ThiS is a small sulfur-carrier protein of thiamine biosynthesis, taken here from Mycobacteriaceae. The site addressed on it was a hydrophobic strand surface bordered by loops and a helical segment, and the binder was a 126-residue nanobody.

Target sequence: MSAGDDAERSDEEERRMIVRVNADDLEVDDQTTIATLLQSLGYPDRGIAVAIDQAVVPRSGWTTTLSDGAQIEVVTAVQGG

Starting nanobody: QVQLVESGGGLVQPGGSLRLSCAASGFTNFTSYFSLMGWFRQAPGQGLEAVAAISLRGDDPYYADSVKGRFTISRDNSKNTLYLQMNSLRAEDTAVYYCAASENTFGPSLYAFDYWGQGTLVTVSS

Folding the sequences together gives this model.
Amino acid sequence: MSAGDDAERSDEEERRMIVRVNADDLEVDDQTTIATLLQSLGYPDRGIAVAIDQAVVPRSGWTTTLSDGAQIEVVTAVQGG
Amino acid sequence: QVQLVESGGGLVQPGGSLRLSCAASGFTNFTSYFSLMGWFRQAPGQGLEAVAAISLRGDDPYYADSVKGRFTISRDNSKNTLYLQMNSLRAEDTAVYYCAASENTFGPSLYAFDYWGQGTLVTVSS
């Protein structure tokens, strides 16, 4: 048993998880954060509030990796366009 | 250190009115003005809902469809205070109301709501 081989985690078995964003289940990699998720989904870059499992997550918490099965609510307060 | 403090919540009859206030304090010069402020609410057993939002200039505020025509958002930038006038209140307006603000600085491309108040409970009870 080598303590050093966790740095060589292979792409043979991609680390994936399922999260729910509003009504949609999404498969994402296990390094996904709120910030990278919103960016990849093309959400607007202003007027966004996020809750995970019904708890508000301020922007300062958007860099933490998500957990498998997280229920994510993305709420936009966009002004008329 | 920026703080948002809500006030004005309480118990009110259906059809009644309340005015919520949110005072912002504890900021530096470059963060004295918030580019976007808003009100959010969370009813028991429900998810978070955006109620209204207003920009620094105060033009063309956002309202949720459920509150249009009944609620009015406004802000006084000289006092860094946000208001929500709630008229014709209904039982479904019962919720904890949160004041939130987006910092008026250049940074990451996301203009999230950076600051949140503790919430103020509004109960509309017949």
């Amino acid at each position: 048993m080598s303590a050093g081989d966790d740095a060589e985690r292979s792409d043979e078995e991609e680390r994936r998880m399922i999260v729910r964003v509003n009504a949609d289940d999404l498969e994402v990699d296990d390094q996904t954060t709120i910030a990278t998720l919103l960016q990849s989904l093309g959400y607007p870059d202003r007027g966004i509030a996020v809750a995970i499992d019904q708890a508000v997550v301020p922007r300062s918490g958007w860099t933490t990796t998500l957990s498998d099965g997280a229920q994510i609510e993305v709420v936009t307060a966009v002004q008329g366009g | 250190q920026v703080q948002l403090v809500e006030s004005g919540g309480g118990l009110v009859q259906p059809g009644g009115s309340l005015r919520l206030s949110c005072a912002a304090s504890g900021f530096t010069n470059f963060t004295s003005y918030f580019s976007l402020m808003g009100w959010f609410r969370q009813a028991p057993g429900q998810g978070l809902e955006a109620v209204a939002a207003i920009s620094l200039r105060g033009d063309d505020p956002y309202y949720a469809d459920s509150v249009k025509g009944r609620f009015t958002i406004s802000r006084d930038n000289s006092k860094n205070t946000l208001y929500l006038q709630m008229n014709s209140l209904r039982a479904e307006d019962t919720a904890v109301y949160y004041c939130a603000a987006s910092e008026n600085t250049f940074g990451p491309s996301l203009y999230a709501f950076d600051y949140w108040g503790q919430g103020t409970l509004v109960t509309v009870s017949s």

Numbering is sequential along each chain and follows no antibody scheme. At the outset, the binder's framework residues F40, L48 and W116 covered target A49, V56, P58, V75 and A77. CDR2 lay against the target's A77–Q79 loop, while CDR3 met target D45–I48 and the helical R59 and W62. All substitutions were made in the binder. Every structure and binding effect described here was computed, and none was measured.

## Candidate 1: positions 53, 112 and 113

A53→I + A112→Y + F113→Q changed residues already at the interface. A53 had touched target A77, and A112 target R59 and W62. F113 had rested on target G47, I48 and A77, with a backbone hydrogen bond to I48. With these substitutions, predicted binding came out weaker than for the starting design. No reliable pose emerged, so loss of the aromatic ring and crowding by the larger side chains remained only possible causes.

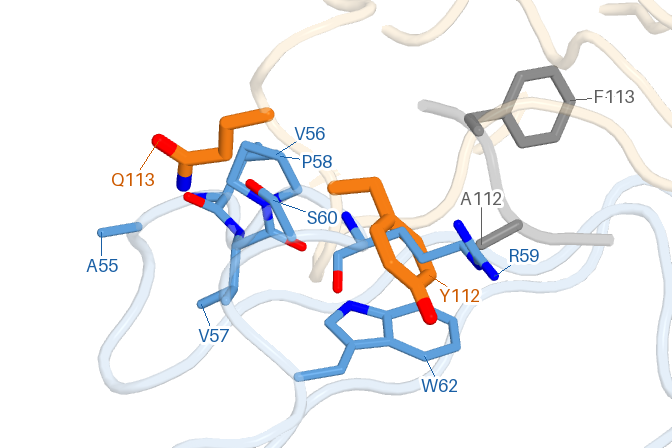
A112→Y + F113→Q laid onto the earlier pose, with old side chains in gray, new ones in orange and target residues, including V56, P58, R59 and W62, in blue. The close-ups each come from a single predicted structure, whose polar contacts are dashed; only those that persist from model to model count as bonds in the text.

## Candidate 2: positions 112 and 113

A112→S + F113→V added a hydroxyl beside target R59 and W62 and shortened the side chain over target G47 and I48. In simulations of the complex, this variant was predicted to bind less favorably than the starting design. Its placement was uncertain. Valine may have been too small to stand in for the ring, though the serine could also have contributed.

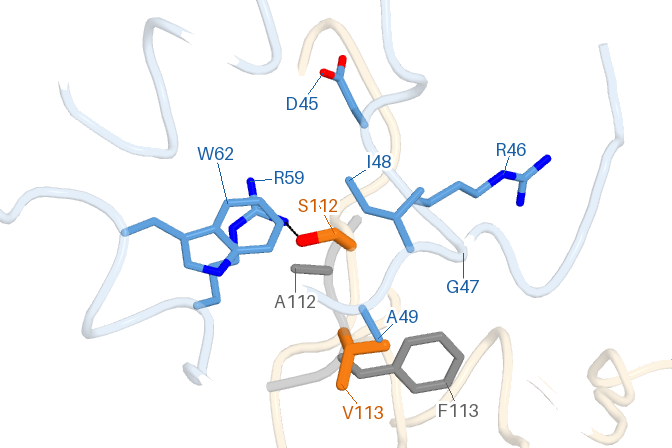
A112→S + F113→V beside target D45–A49, R59 and W62.

## Candidate 3: positions 60, 111 and 113

D60→T + Y111→Q + F113→T was also built from the starting design. D60 had grazed target Q79, and F113 had covered target G47, I48 and A77. Y111 had lain against target D45 and R46, with backbone bonds to D45 and G47. The variant was predicted to be the weaker binder. It could not be placed with confidence, perhaps because polar side chains had replaced so much aromatic surface.

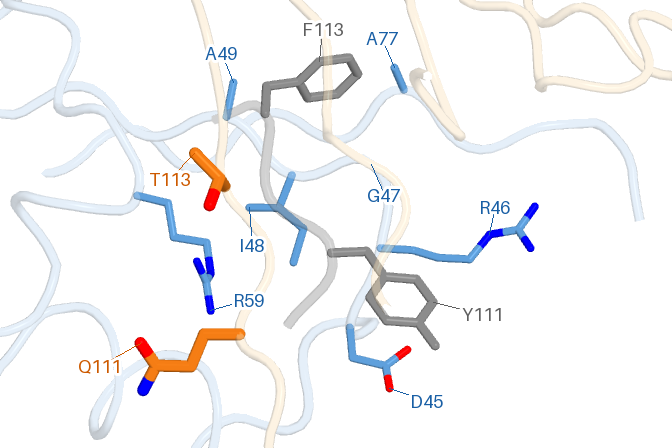
Y111→Q + F113→T laid onto the earlier pose near target D45–A49 and A77.

## Candidate 4: positions 106 and 112

F106→E + A112→G replaced a ring that had no lasting target contact and removed the methyl group facing target R59 and W62. Predicted binding came out far stronger than for the starting design, and this became the working design.

E106 stayed clear of the target, and G112 only brushed it. The neighboring Y111 exchanged its backbone bond with target G47 for one with I48, while some packing on target D45 and R46 was lost. Glycine's small size and flexibility plausibly let CDR3 settle differently, although an indirect effect of E106 could not be excluded.

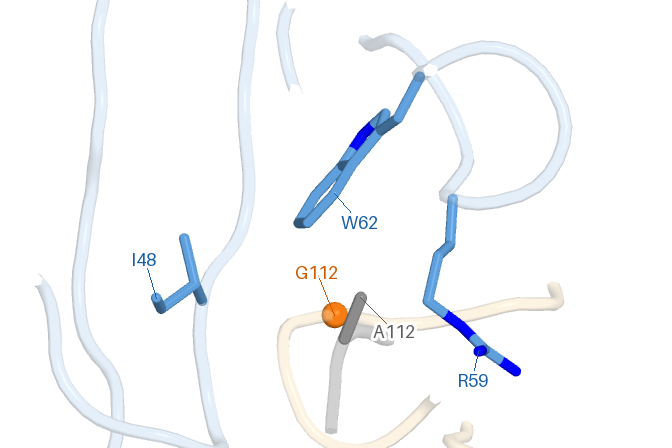
A112→G beside target I48, R59 and W62.

## Candidate 5: positions 108, 110 and 111

Before P108→D + L110→D + Y111→I, P108 had made no steady contact, and L110 had shared a backbone bond with target R46. Y111 had touched target P44, D45 and W62, with backbone bonds to D45 and I48. In simulations, the variant was predicted to bind more favorably than the working design and replaced it.

D108 formed a salt bridge and a backbone hydrogen bond with target R59. D110 formed a salt bridge with target R46 and a backbone bond with G47. I111 rested on target D45 and bonded to the backbone of G47 and I48. Pairing acids with the target's arginines was the likeliest source of the gain.

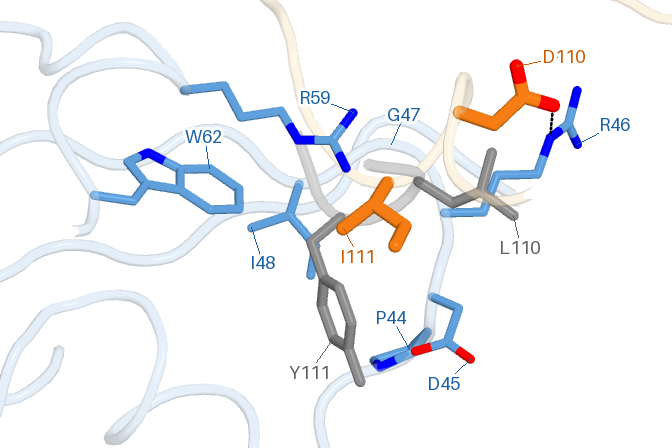
L110→D + Y111→I among target P44–I48, R59 and W62.

## Candidate 6: positions 113 and 114

F113→W + D114→I was built from the new working design. There F113 lay on target G47 and I48 and shared a backbone bond with target R59, while D114 skimmed target P58 and R59. The variant was by far the weaker predicted binder and gave no dependable pose. The indole may have been too bulky, or the lost negative charge may have mattered.

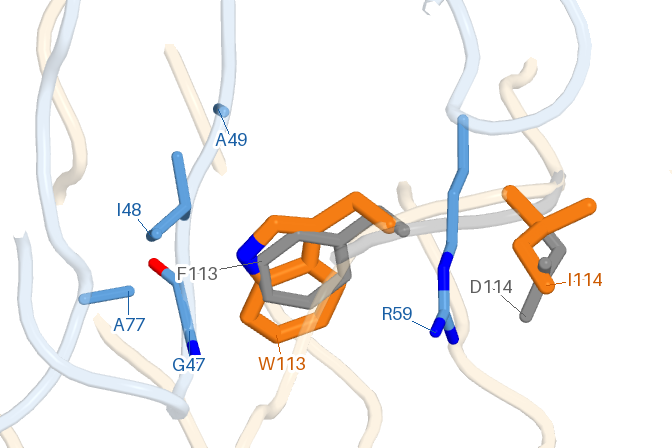
F113→W + D114→I laid onto the earlier pose near target G47–A49, R59 and A77.

## Candidate 7: positions 62, 110 and 114

Y62→F + D110→G + D114→G altered the ring on target A77–Q79, the partner of target R46 and the acid near target R59. Computed binding came out far weaker than for the working design. F62 kept the tyrosine's contacts, but G110 could form no salt bridge, and backbone bonds from D108 to target R59 and from I111 to target G47 disappeared. This pointed to a loosened CDR3 as the cause.

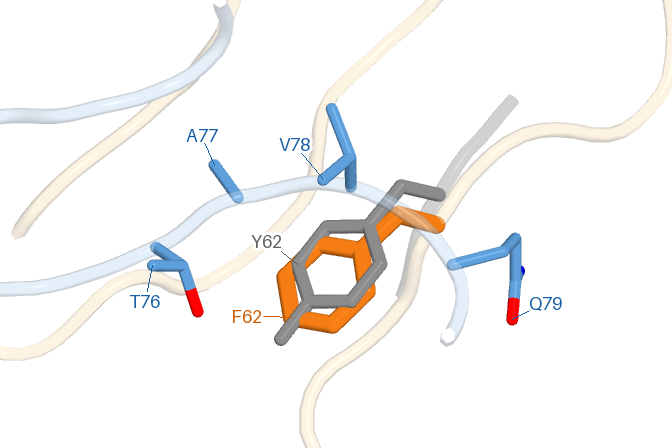
Y62→F beside target T76–Q79.

## Candidate 8: positions 61 and 108

P61→L + D108→E changed a proline with no stable contact and lengthened the acid paired with target R59. In simulations, the variant was predicted to bind about as favorably as the working design, which was retained. E108 preserved the salt bridge and backbone bond, L61 grazed target Q79, and binder D60 gained a salt bridge with target R46. Position 108 appeared able to accept either acid in this setting.

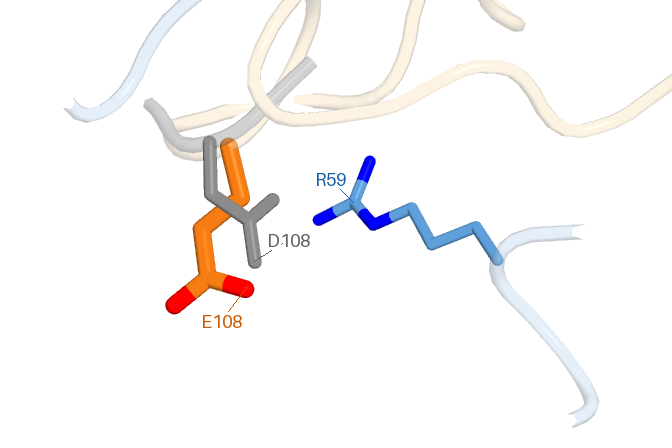
D108→E beside target R59.

## Candidate 9: positions 36, 62 and 110

L36→F + Y62→S + D110→G was built from the working design, where L36 brushed target R46 and G47, Y62 covered target A77–Q79, and D110 paired with target R46. It was predicted to be much the weaker binder.

F36 reached target V78, S62 hydrogen-bonded to the backbone of target A77, and D114 gained a salt bridge with target R59. These gains apparently could not offset losing the tyrosine ring, the R46 salt bridge and the backbone bond from D108 to target R59.

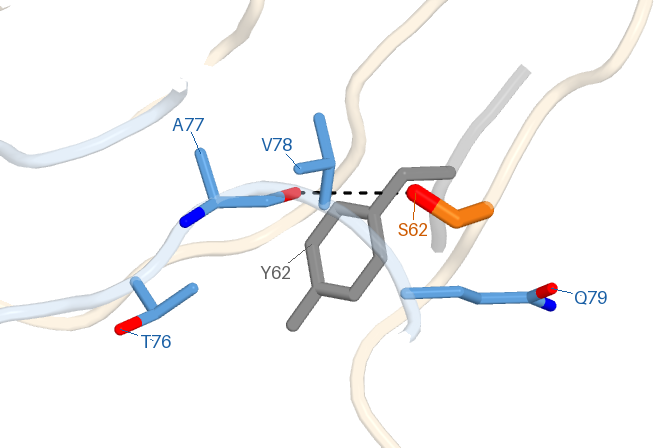
Y62→S beside target T76–Q79.

## Candidate 10: positions 62 and 112

Y62→V + G112→M shrank the residue on target A77–Q79 and put a long side chain where glycine had skirted target I48, R59 and W62. Predicted binding came out far weaker than for the working design. No trustworthy pose was obtained, but methionine may have disturbed the fit of CDR3 while valine covered less of the target loop.

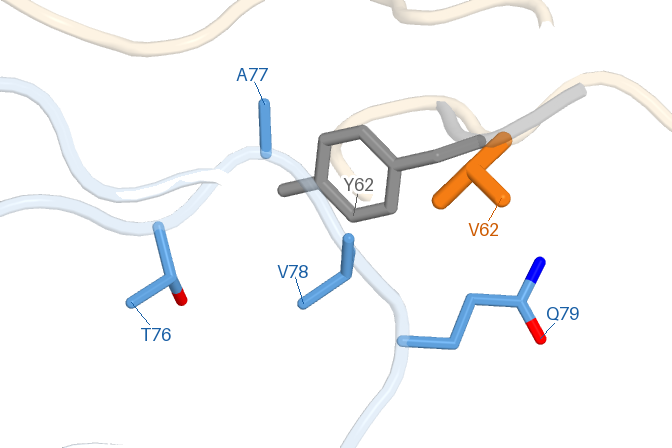
Y62→V laid onto the earlier pose near target T76–Q79.

## Candidate 11: positions 61, 110 and 111

P61→R + D110→E + I111→Y changed a noncontacting proline, the partner of target R46 and the residue on target D45. In simulations, the variant was predicted to bind far less favorably than the working design. R61 just reached target G80, and E110 held no steady contact. Y111 lay on target R46 and lacked the backbone bond to I48. Keeping the charge at 110 did not keep the salt bridge, perhaps because of glutamate's length or the adjacent ring.

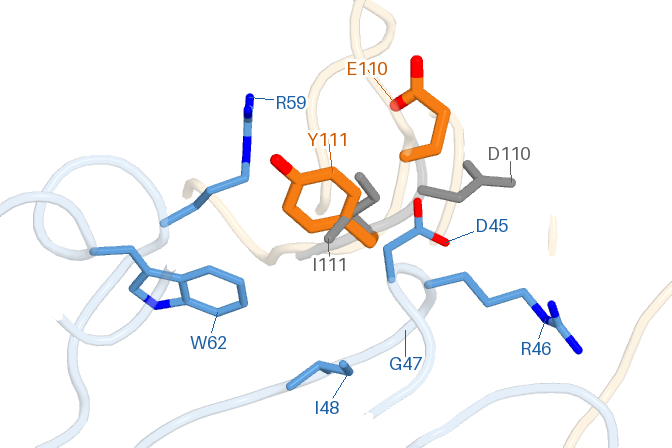
D110→E + I111→Y among target D45–I48, R59 and W62.

## Candidate 12: positions 53, 62 and 108

A53→Y + Y62→L + D108→W was built from the working design, in which these residues met target A77, A77–Q79 and R59, respectively. It was computed to be the weaker binder. Y53 hydrogen-bonded to target G47, T76 and A77, but L62 and W108 made only glancing contact, and binder F40 left target A77. The lost salt bridge and ring packing probably outweighed the new bonds.

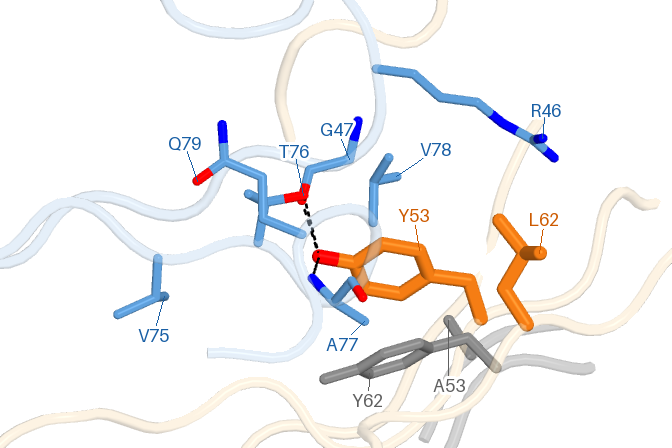
A53→Y + Y62→L near target R46, G47 and V75–Q79.

## Candidate 13: positions 36, 110 and 111

L36→G + D110→E + I111→R affected residues facing target D45–I48, including the acid paired with R46. Predicted binding came out weaker than for the working design. G36 lost touch with the target, while R111 bonded to the backbone of target Y43, D45, G47 and I48. Neither D108 nor E110 held a salt bridge, and a new one between D114 and target R59 seemingly did not compensate.

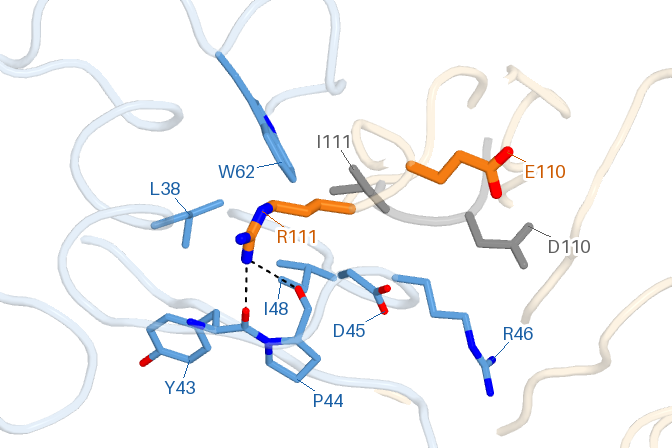
D110→E + I111→R among target Y43–R46, I48 and W62.

## Candidate 14: positions 53 and 113

A53→M + F113→S enlarged the residue against target A77 and removed the ring from target G47 and I48. In simulations, the variant was predicted to bind far less favorably than the working design. Its pose was unresolved, as with every earlier replacement of F113, which suggested that the ring helped seat CDR3. Methionine's share was unknown.

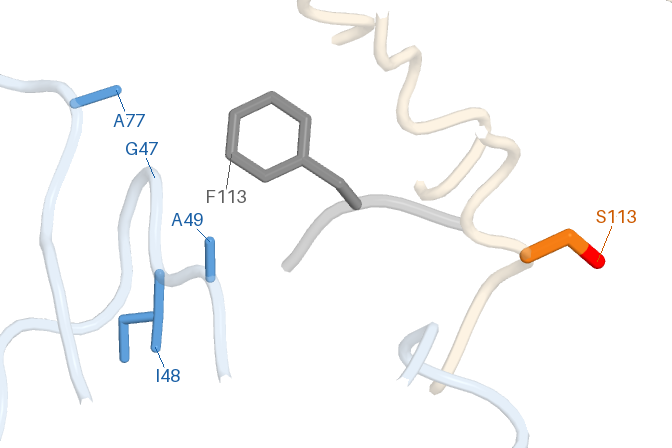
F113→S laid onto the earlier pose near target G47–A49 and A77.

## Candidate 15: positions 31, 32 and 59

T31→L + S32→E + D59→G changed CDR1 and CDR2 residues that had no persistent target contact. The variant was predicted to be neither clearly stronger nor weaker than the working design, and it was not carried forward. The new side chains also stayed off the target, which probably explained the tolerance, although D110 lost its packing against target R46.

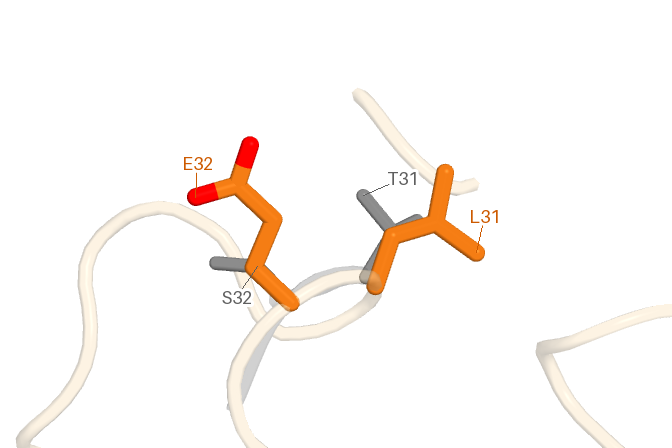
T31→L + S32→E, with no target residue near enough to be drawn.

## Candidate 16: positions 62, 108 and 113

Y62→W + D108→E + F113→S changed the residues on target A77–Q79, R59 and G47–I48, respectively. Computed binding came out far weaker than for the working design, and no contacts could be assigned reliably. Since E108 had been tolerated before, suspicion fell on the loss of F113, with the larger ring at binder position 62 another possible cause.

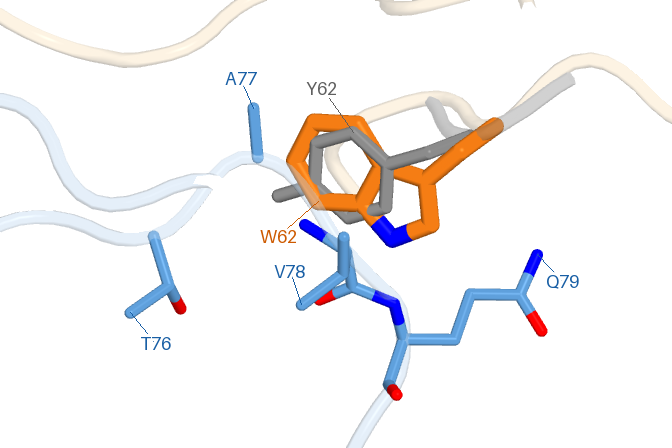
Binder Y62→W laid onto the earlier pose near target T76–Q79.

## Candidate 17: positions 58 and 109

G58→S + S109→Y replaced a noncontacting glycine and a serine that lightly touched target R59. In simulations, the variant was predicted to bind less favorably than the working design. Neither new residue engaged the target steadily, and F113 gained packing on target A49. The contacts did not explain the decline.

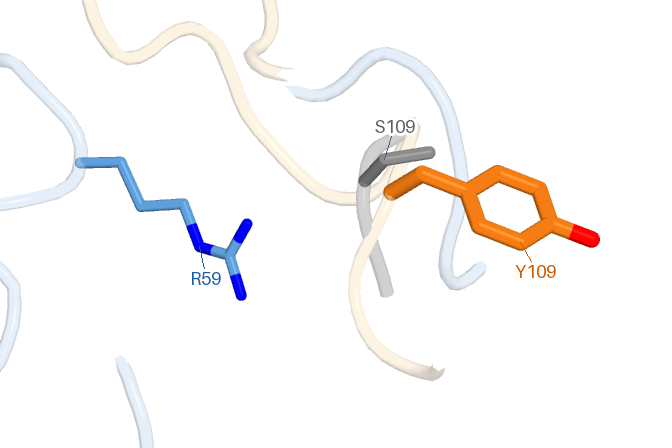
S109→Y near target R59.

## Candidate 18: positions 108, 111 and 112

D108→E + I111→A + G112→D was built from the working design. D108 had paired with target R59, I111 had lain along target D45–I48, and G112 had scarcely met the target. The variant was by far the weaker predicted binder.

D112 touched target D45 and R59 and bonded to the backbone of R46 and G47. However, E108 and D110 lacked their salt bridges, and A111 lacked the bond to target I48. A side chain at 112, together with a smaller one at 111, may have shifted the loop away from its partners.

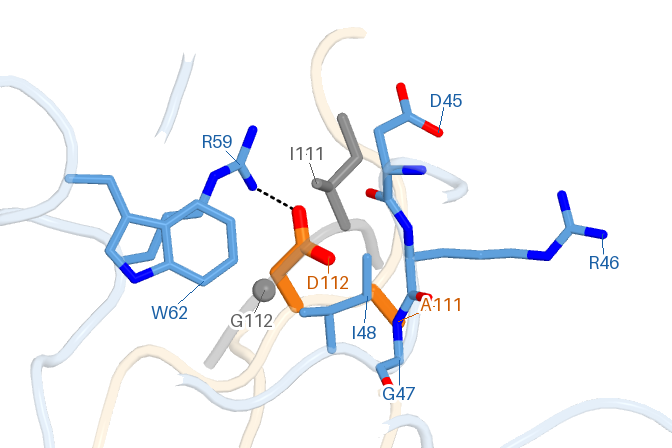
I111→A + G112→D among target D45–I48, R59 and W62.

## The design and the site

The best design overall was candidate 5, carrying F106→E + P108→D + L110→D + Y111→I + A112→G. It was predicted to bind far better than the starting nanobody, with moderate confidence in the modelled interface.

Final sequence: QVQLVESGGGLVQPGGSLRLSCAASGFTNFTSYFSLMGWFRQAPGQGLEAVAAISLRGDDPYYADSVKGRFTISRDNSKNTLYLQMNSLRAEDTAVYYCAASENTEGDSDIGFDYWGQGTLVTVSS

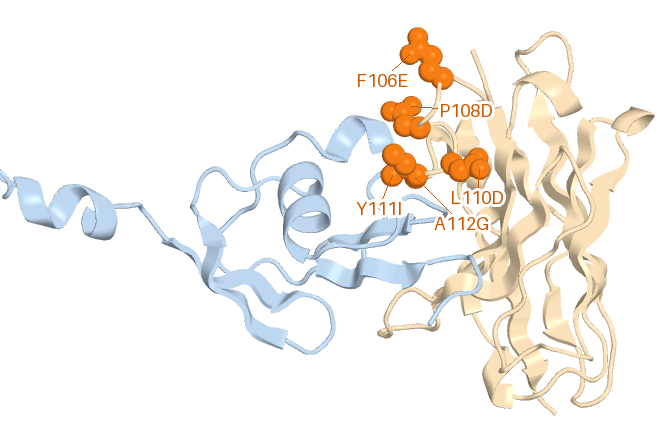
The whole final complex, with the target in pale blue, the binder in pale orange and side chains that differ from the start as orange spheres.

The predictions favored a hydrophobic contact surface edged by an acidic CDR3. Binder F40, L48, A50 and W116, which were never varied, covered the nonpolar surface around target A49, V56, V75 and A77. In CDR2, a small A53 and an aromatic residue at 62 suited the target's A77–Q79 loop.

Within CDR3, the predictions favored aspartate or glutamate at 108 for target R59, and aspartate at 110 for target R46. They also favored isoleucine at 111, with its backbone bonded to target G47 and I48, followed by glycine at 112 and phenylalanine at 113. They disfavored candidates that replaced F113 or D110, put a larger side chain at 112, or gained contacts elsewhere at the expense of the salt bridges from 108 and 110. Because substitutions were always made in groups, each of these preferences remained an inference from combined changes.